Mutating a minibinder against 4-alpha-L-fucosyltransferase

The target was 4-alpha-L-fucosyltransferase from Gammaproteobacteria.

Target sequence: MTALIHVLGSDIPHHNQTVLRFFNDELAADPQARRFMIVGDEASVRDGYPALDITCYPGKKALAQAVIATAKANRQQRFFFPRPVQYRAVGWRC

Starting binder sequence: SSPPGEEGMSPELIFRLELIVALVQAGASEELVREIARSLKRYFSPEEARRIERHVEEVLKES

In silico complex, binder last:
Amino acid sequence: MTALIHVLGSDIPHHNQTVLRFFNDELAADPQARRFMIVGDEASVRDGYPALDITCYPGKKALAQAVIATAKANRQQRFFFPRPVQYRAVGWRC
Amino acid sequence: SSPPGEEGMSPELIFRLELIVALVQAGASEELVREIARSLKRYFSPEEARRIERHVEEVLKES
Repeated sequence: MTALIHVLGSDIPHHNQTVLRFFNDELAADPQARRFMIVGDEASVRDGYPALDITCYPGKKALAQAVIATAKANRQQRFFFPRPVQYRAVGWRC
Repeated sequence: SSPPGEEGMSPELIFRLELIVALVQAGASEELVREIARSLKRYFSPEEARRIERHVEEVLKES
């Protein structure tokens, strides 16, 4: 079993929103594309991405502690760090 | 610096370098730190990937 968590930590909320919107609208049928750990405020993502499983952390230290704990709980745990580069040419799904 | 080096580092790269420090300071194993670094490199230029690798080695040597 391969568990995949996508990690976002930009202090630029539009970058996080670009990635989250795309995954929620286009990729979330794949259970491997649903789980996120982000640096951000929960209110900024609450109810905006219903197909995703998002956990918010107040900063990089809390995120790092959570990544460590998650990796210890599952040796096969993998982490990806997506970037919004694929949306630059078209912007958001307007 | 000969290129405009101060303007060359994106917020995304800065976050990732800082996350590596945070992982080591929180007690991440060397194996986990290196796995994270490998994942990070696939989204950056070769030059940025080398910067990440150098950063990892420096941080792990200190810990």

All structures and binding outcomes here were computed, and none was checked by experiment.

With isoleucine in place of Phe15, the binder was predicted to bind far worse than the starting sequence, which remained the template for further mutations. From the first helix, Phe15 had rested against target Leu8, Gly9, Lys60 and Leu63. The mutant could not be placed reliably, suggesting that a smaller, branched side chain could not replace the ring.

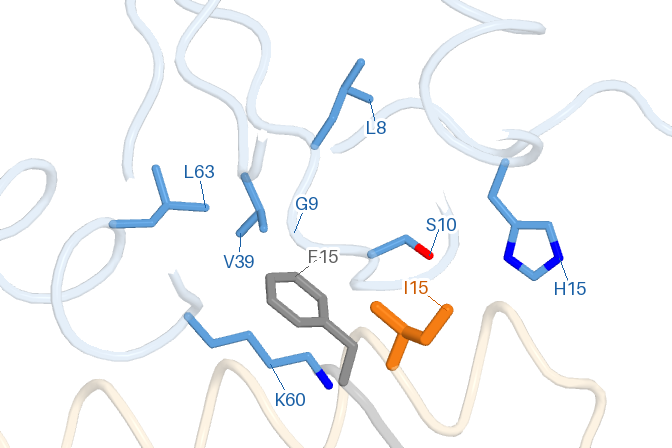
Isoleucine (orange) in place of binder Phe15 (gray), with target residues including Leu8, Gly9, Lys60 and Leu63 in blue. Here and below, any dashes link polar atoms that lie close in one sampled model; the description keeps to bonds found in a majority of the models.

With leucine in place of Arg16, predicted binding deteriorated sharply. The arginine had hydrogen-bonded to the backbone of target Phe81 and Pro82. Leucine, shorter and without side-chain donors, made no lasting contact, which probably cost the helix an anchor. Arg16 stayed.

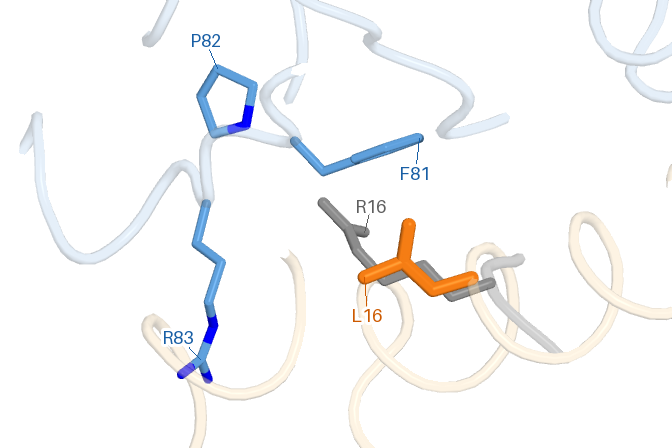
Leucine in place of binder Arg16, beside target Phe81, Pro82 and Arg83.

Relative to the template, aspartate in place of Glu12 and glutamate in place of Ala26 made the modelled interaction stronger. Asp12 kept the salt bridge to target Arg83 but lost target Pro84. Where Ala26 had only grazed the surface, Glu26 lay against target Lys61 and hydrogen-bonded to target Gln65. That reach may have helped, though neither mutation was tried alone. This design became the template.

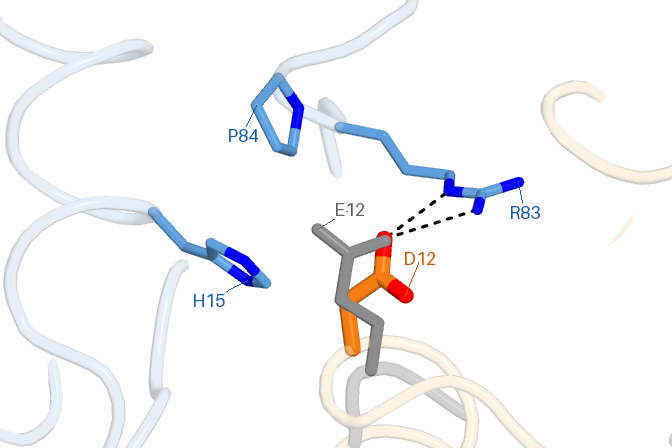
Aspartate in place of binder Glu12, near target His15, Arg83 and Pro84.

Arginine in place of Leu23, with alanine in place of Ser39, was expected to lower affinity greatly. No credible binding pose emerged, and the pair was dropped. Leu23 had covered target Ala64, Val67 and Ile68, a nonpolar patch probably unsuited to a charge, while alanine lacked the hydroxyl of Ser39, which had hydrogen-bonded to the backbone of target Phe79.

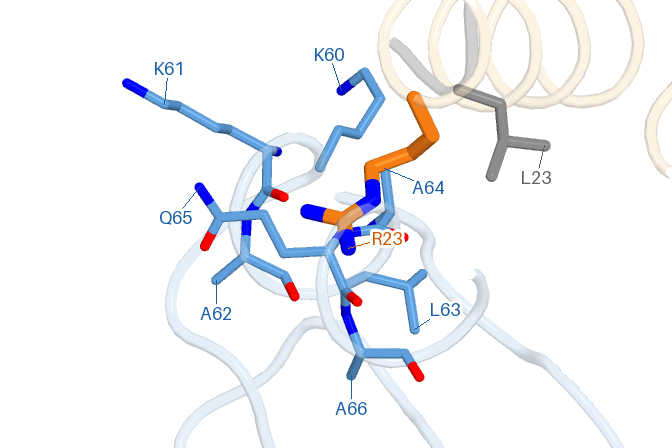
Arginine in place of binder Leu23, superimposed on the template's pose near target Leu63, Ala64 and Gln65.

Given isoleucine in place of Leu40 and glutamate in place of Tyr43, the binder was predicted to bind better. In the second helix, Ile40 still touched target Phe81. Glu43 gave up the tyrosine's contacts with target Phe81, Pro82 and Gln86, gained target Phe80, and kept a backbone hydrogen bond with target Arg83. Negative charge near that arginine or a better fit of Ile40 could have contributed. Both mutations entered the template.

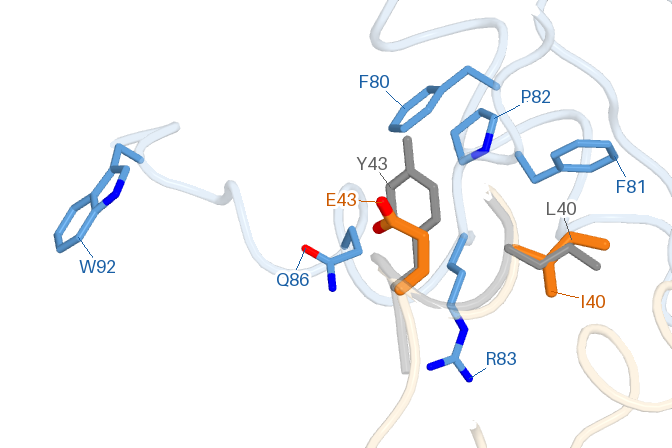
Glutamate in place of binder Tyr43 and isoleucine in place of Leu40, around target Phe80, Phe81 and Arg83.

With tyrosine in place of Arg16 and phenylalanine in place of Leu19, computed binding remained comparable. Tyr16 traded the arginine's hydrogen bonds for one to the backbone of target Val7 and leaned on target Phe81, while Phe19 added target Val67. Binder Ser39 and Glu43 lost their hydrogen bonds to the target, perhaps offsetting the gains. The template was unchanged.

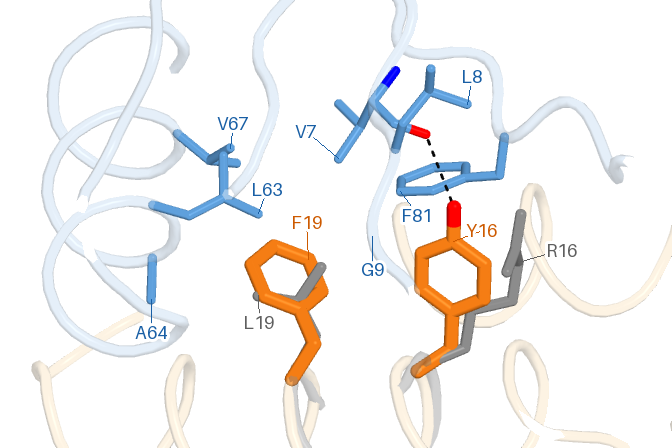
Phenylalanine in place of binder Leu19 and tyrosine in place of Arg16, among target Val7, Leu63, Val67 and Phe81.

Compared with the template, isoleucine in place of Gly27 and valine in place of Ile36 made the predicted interaction much weaker, with no dependable pose. Gly27 had skimmed target Ile68 from a loop, and Ile36 had met target Phe81. The loop may have needed glycine's flexibility, but this design could not separate the mutations. Neither was kept.

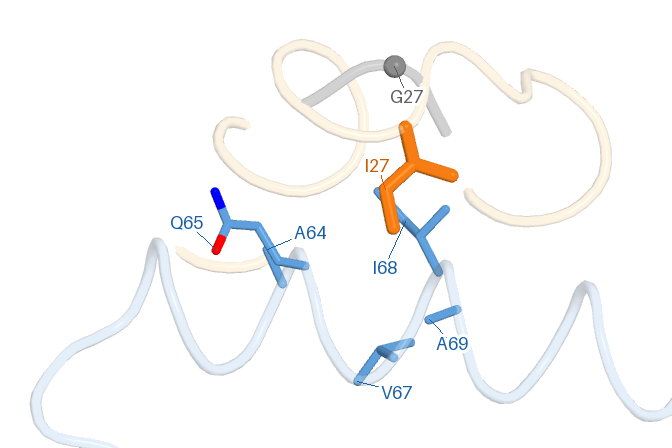
Isoleucine in place of binder Gly27, superimposed on the template's pose near target Gln65 and Ile68.

Lysine in place of Arg16, with tyrosine in place of Glu43, was expected to leave affinity intact. Lys16 lost the arginine's hydrogen bonds but still reached target Phe81, and Tyr43 regained target Phe81 and Pro82. Unless the effects cancelled, neither arginine nor glutamate seemed essential here. The template stood.

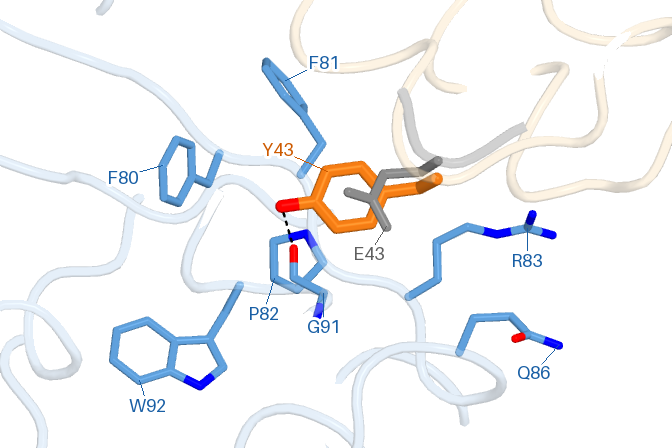
Tyrosine in place of binder Glu43, alongside target Phe80, Phe81, Pro82 and Arg83.

With glutamine in place of Leu32 and isoleucine in place of Phe44, the binder was predicted to bind worse. Leu32 had sat against target Ile68 and Ala71, which polar Gln32 scarcely reached. Ile44 still touched target Arg83, but neighbouring binder Glu43 lost its hold on that residue. Either loss could have mattered, and the design was set aside.

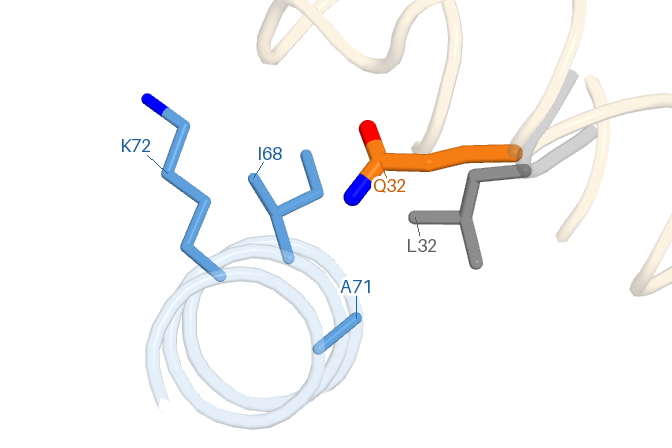
Glutamine in place of binder Leu32, facing target Ile68, Ala71 and Lys72.

After phenylalanine was put in place of Leu32 and aspartate in place of Glu43, modelled binding stayed about level. Phe32 left target Ile68 but met target Val67, Ala71 and Phe79, apparently preserving nonpolar cover. Asp43 held on to target Arg83 and exchanged target Phe80 for a hydrogen bond to target Gln86. The template was retained.

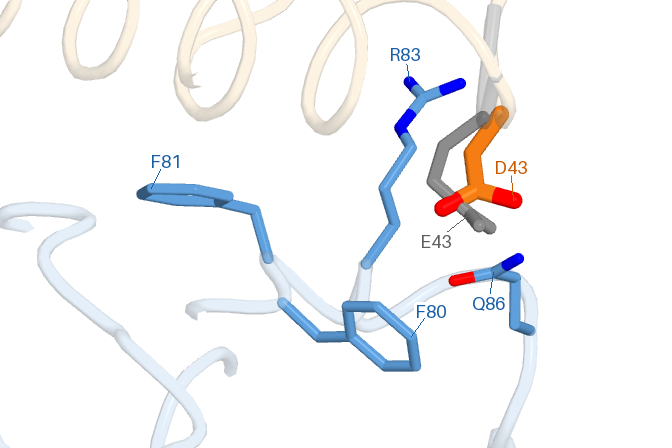
Aspartate in place of binder Glu43, near target Phe80, Arg83 and Gln86.

Relative to the template, glutamine in place of Asp12 and leucine in place of Ala22 weakened the computed interaction. Neutral Gln12 touched target Tyr87 and lost the salt bridge to target Arg83. Leu22 kept target Lys60 and added target Lys61. The missing charge pair seemed the likelier cause, though it was not isolated, and both mutations were discarded.

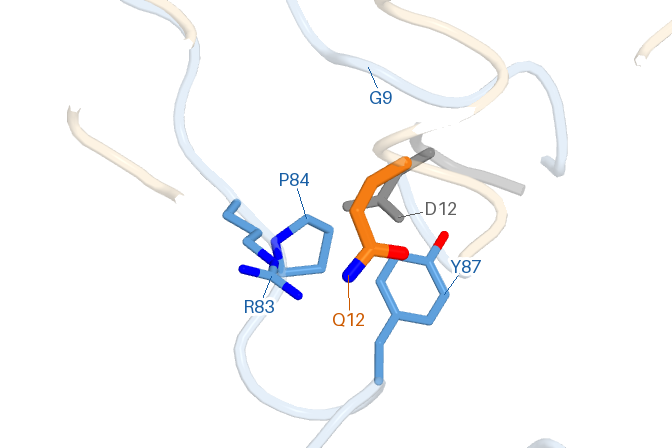
Glutamine in place of binder Asp12, with target Arg83, Pro84 and Tyr87.

Phenylalanine in place of Arg16 was expected to raise affinity. The hydrogen bonds to the target backbone gave way to a ring lying against target Leu8, Gly9 and Phe81. Since tyrosine and lysine had also reached the target while leucine had not, this position appeared to need steady contact more than hydrogen bonding itself. Phe16 joined the template.

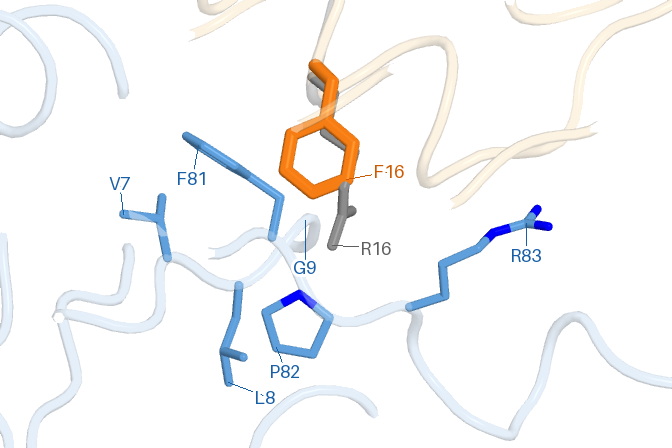
Phenylalanine in place of binder Arg16, among target Leu8, Gly9, Phe81 and Pro82.

Given aspartate in place of Glu26 and alanine in place of Phe44, the binder was predicted to bind far worse. Both shortened side chains lost their partners, target Lys61 and Gln65 for the first and target Arg83 for the second. The binder also shifted, suggesting that one or both had helped hold it in position. Neither mutation was carried forward.

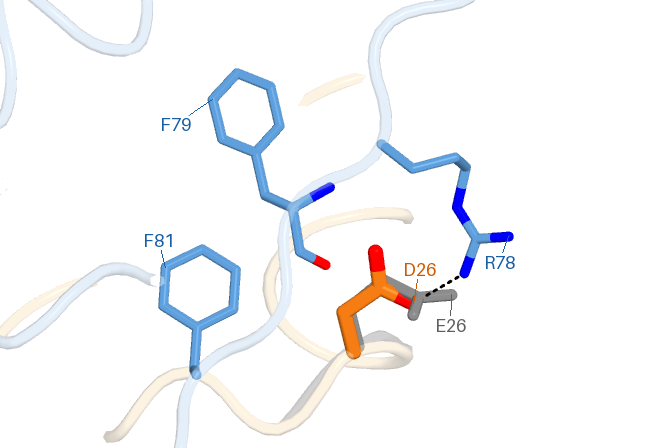
Aspartate in place of binder Glu26, with the template superimposed on the new pose near target Arg78, Phe79 and Phe81.

With valine in place of Ile36 and histidine in place of Arg51, predicted binding remained comparable, and the template stayed. Val36 preserved the contact with target Phe81, while position 51, in the third helix, had no regular target partner before or after. This tolerance of valine pointed to the Gly27 mutation as the earlier problem, although the template had since changed.

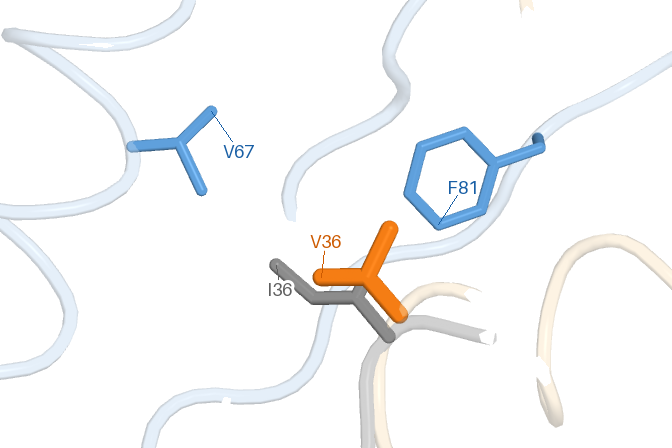
Valine in place of binder Ile36, beside target Val67 and Phe81.

Against the template, valine in place of Ala28 made the modelled interaction much weaker. This loop residue moved from target Ile68 to Ala71 as the binder shifted, and binder Phe15 lost target Gly9 and Ser10. The branched side chain was probably too bulky for the original arrangement, so Ala28 remained.

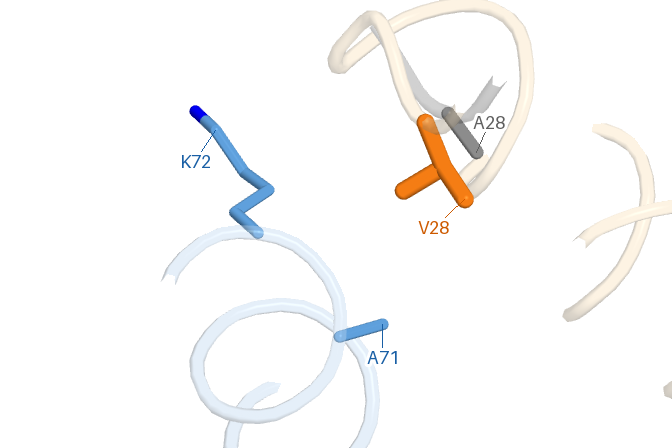
Valine in place of binder Ala28, with the template superimposed on the new pose near target Ala71 and Lys72.

Isoleucine in place of Phe15, with leucine in place of Glu43, was expected to lower affinity. Phe15 had spanned target Gly9, Ser10, Asp11, Val39, Lys60 and Leu63, whereas Ile15 reached only target Ser10 and His15. Binder Phe16 also lost target Leu8 and Gly9. Leu43 kept target Phe80 and Arg83, so the missing ring was the likelier cause, consistent with the earlier single mutation. The design was not adopted.

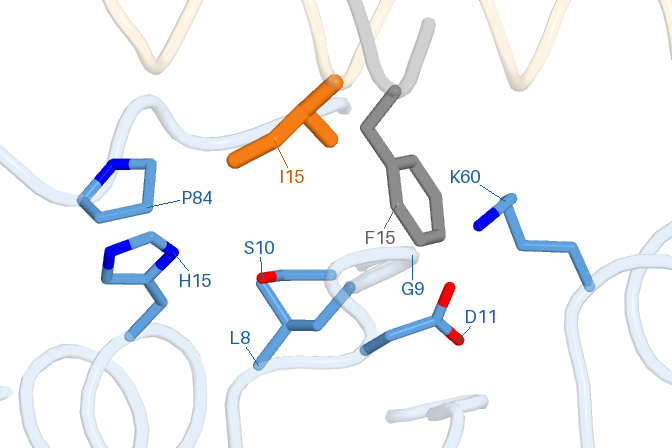
Isoleucine in place of binder Phe15, near target Gly9, Ser10, Asp11, His15 and Lys60.

The best design carried Asp12, Phe16, Glu26, Ile40 and Glu43. It had a confidently modelled interface and was predicted to bind far better than the start.

Final binder sequence: SSPPGEEGMSPDLIFFLELIVALVQEGASEELVREIARSIKREFSPEEARRIERHVEEVLKES

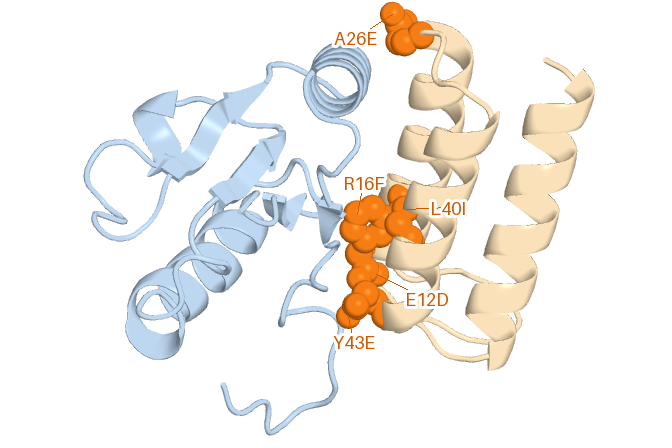
The final complex, with the target pale blue, the binder pale orange and the mutated side chains as orange spheres.

Overall, the predictions favored aromatic rings at binder positions 15 and 16, against the target loop around Gly9 and nearby Leu63 and Phe81. They favored nonpolar side chains at binder positions 19, 23 and 32 along the target helix from Leu63 to Ala71, and aliphatic ones at 36 and 40 over target Phe81. Around this core, the preferred design placed acidic residues at 12, 18 and 26, facing target Arg83, Lys60 and Gln65 respectively, and kept binder Phe44 against target Arg83. Binder position 43 accepted tyrosine or either acid.

The clearest things to avoid in the binder were isoleucine at 15, leucine at 16 and added bulk at 28. Less certainly, because the mutations came in pairs, the predictions also argued against replacing Gly27, putting polar groups at 23 or 32, neutralizing 12, or shortening 26 and 44.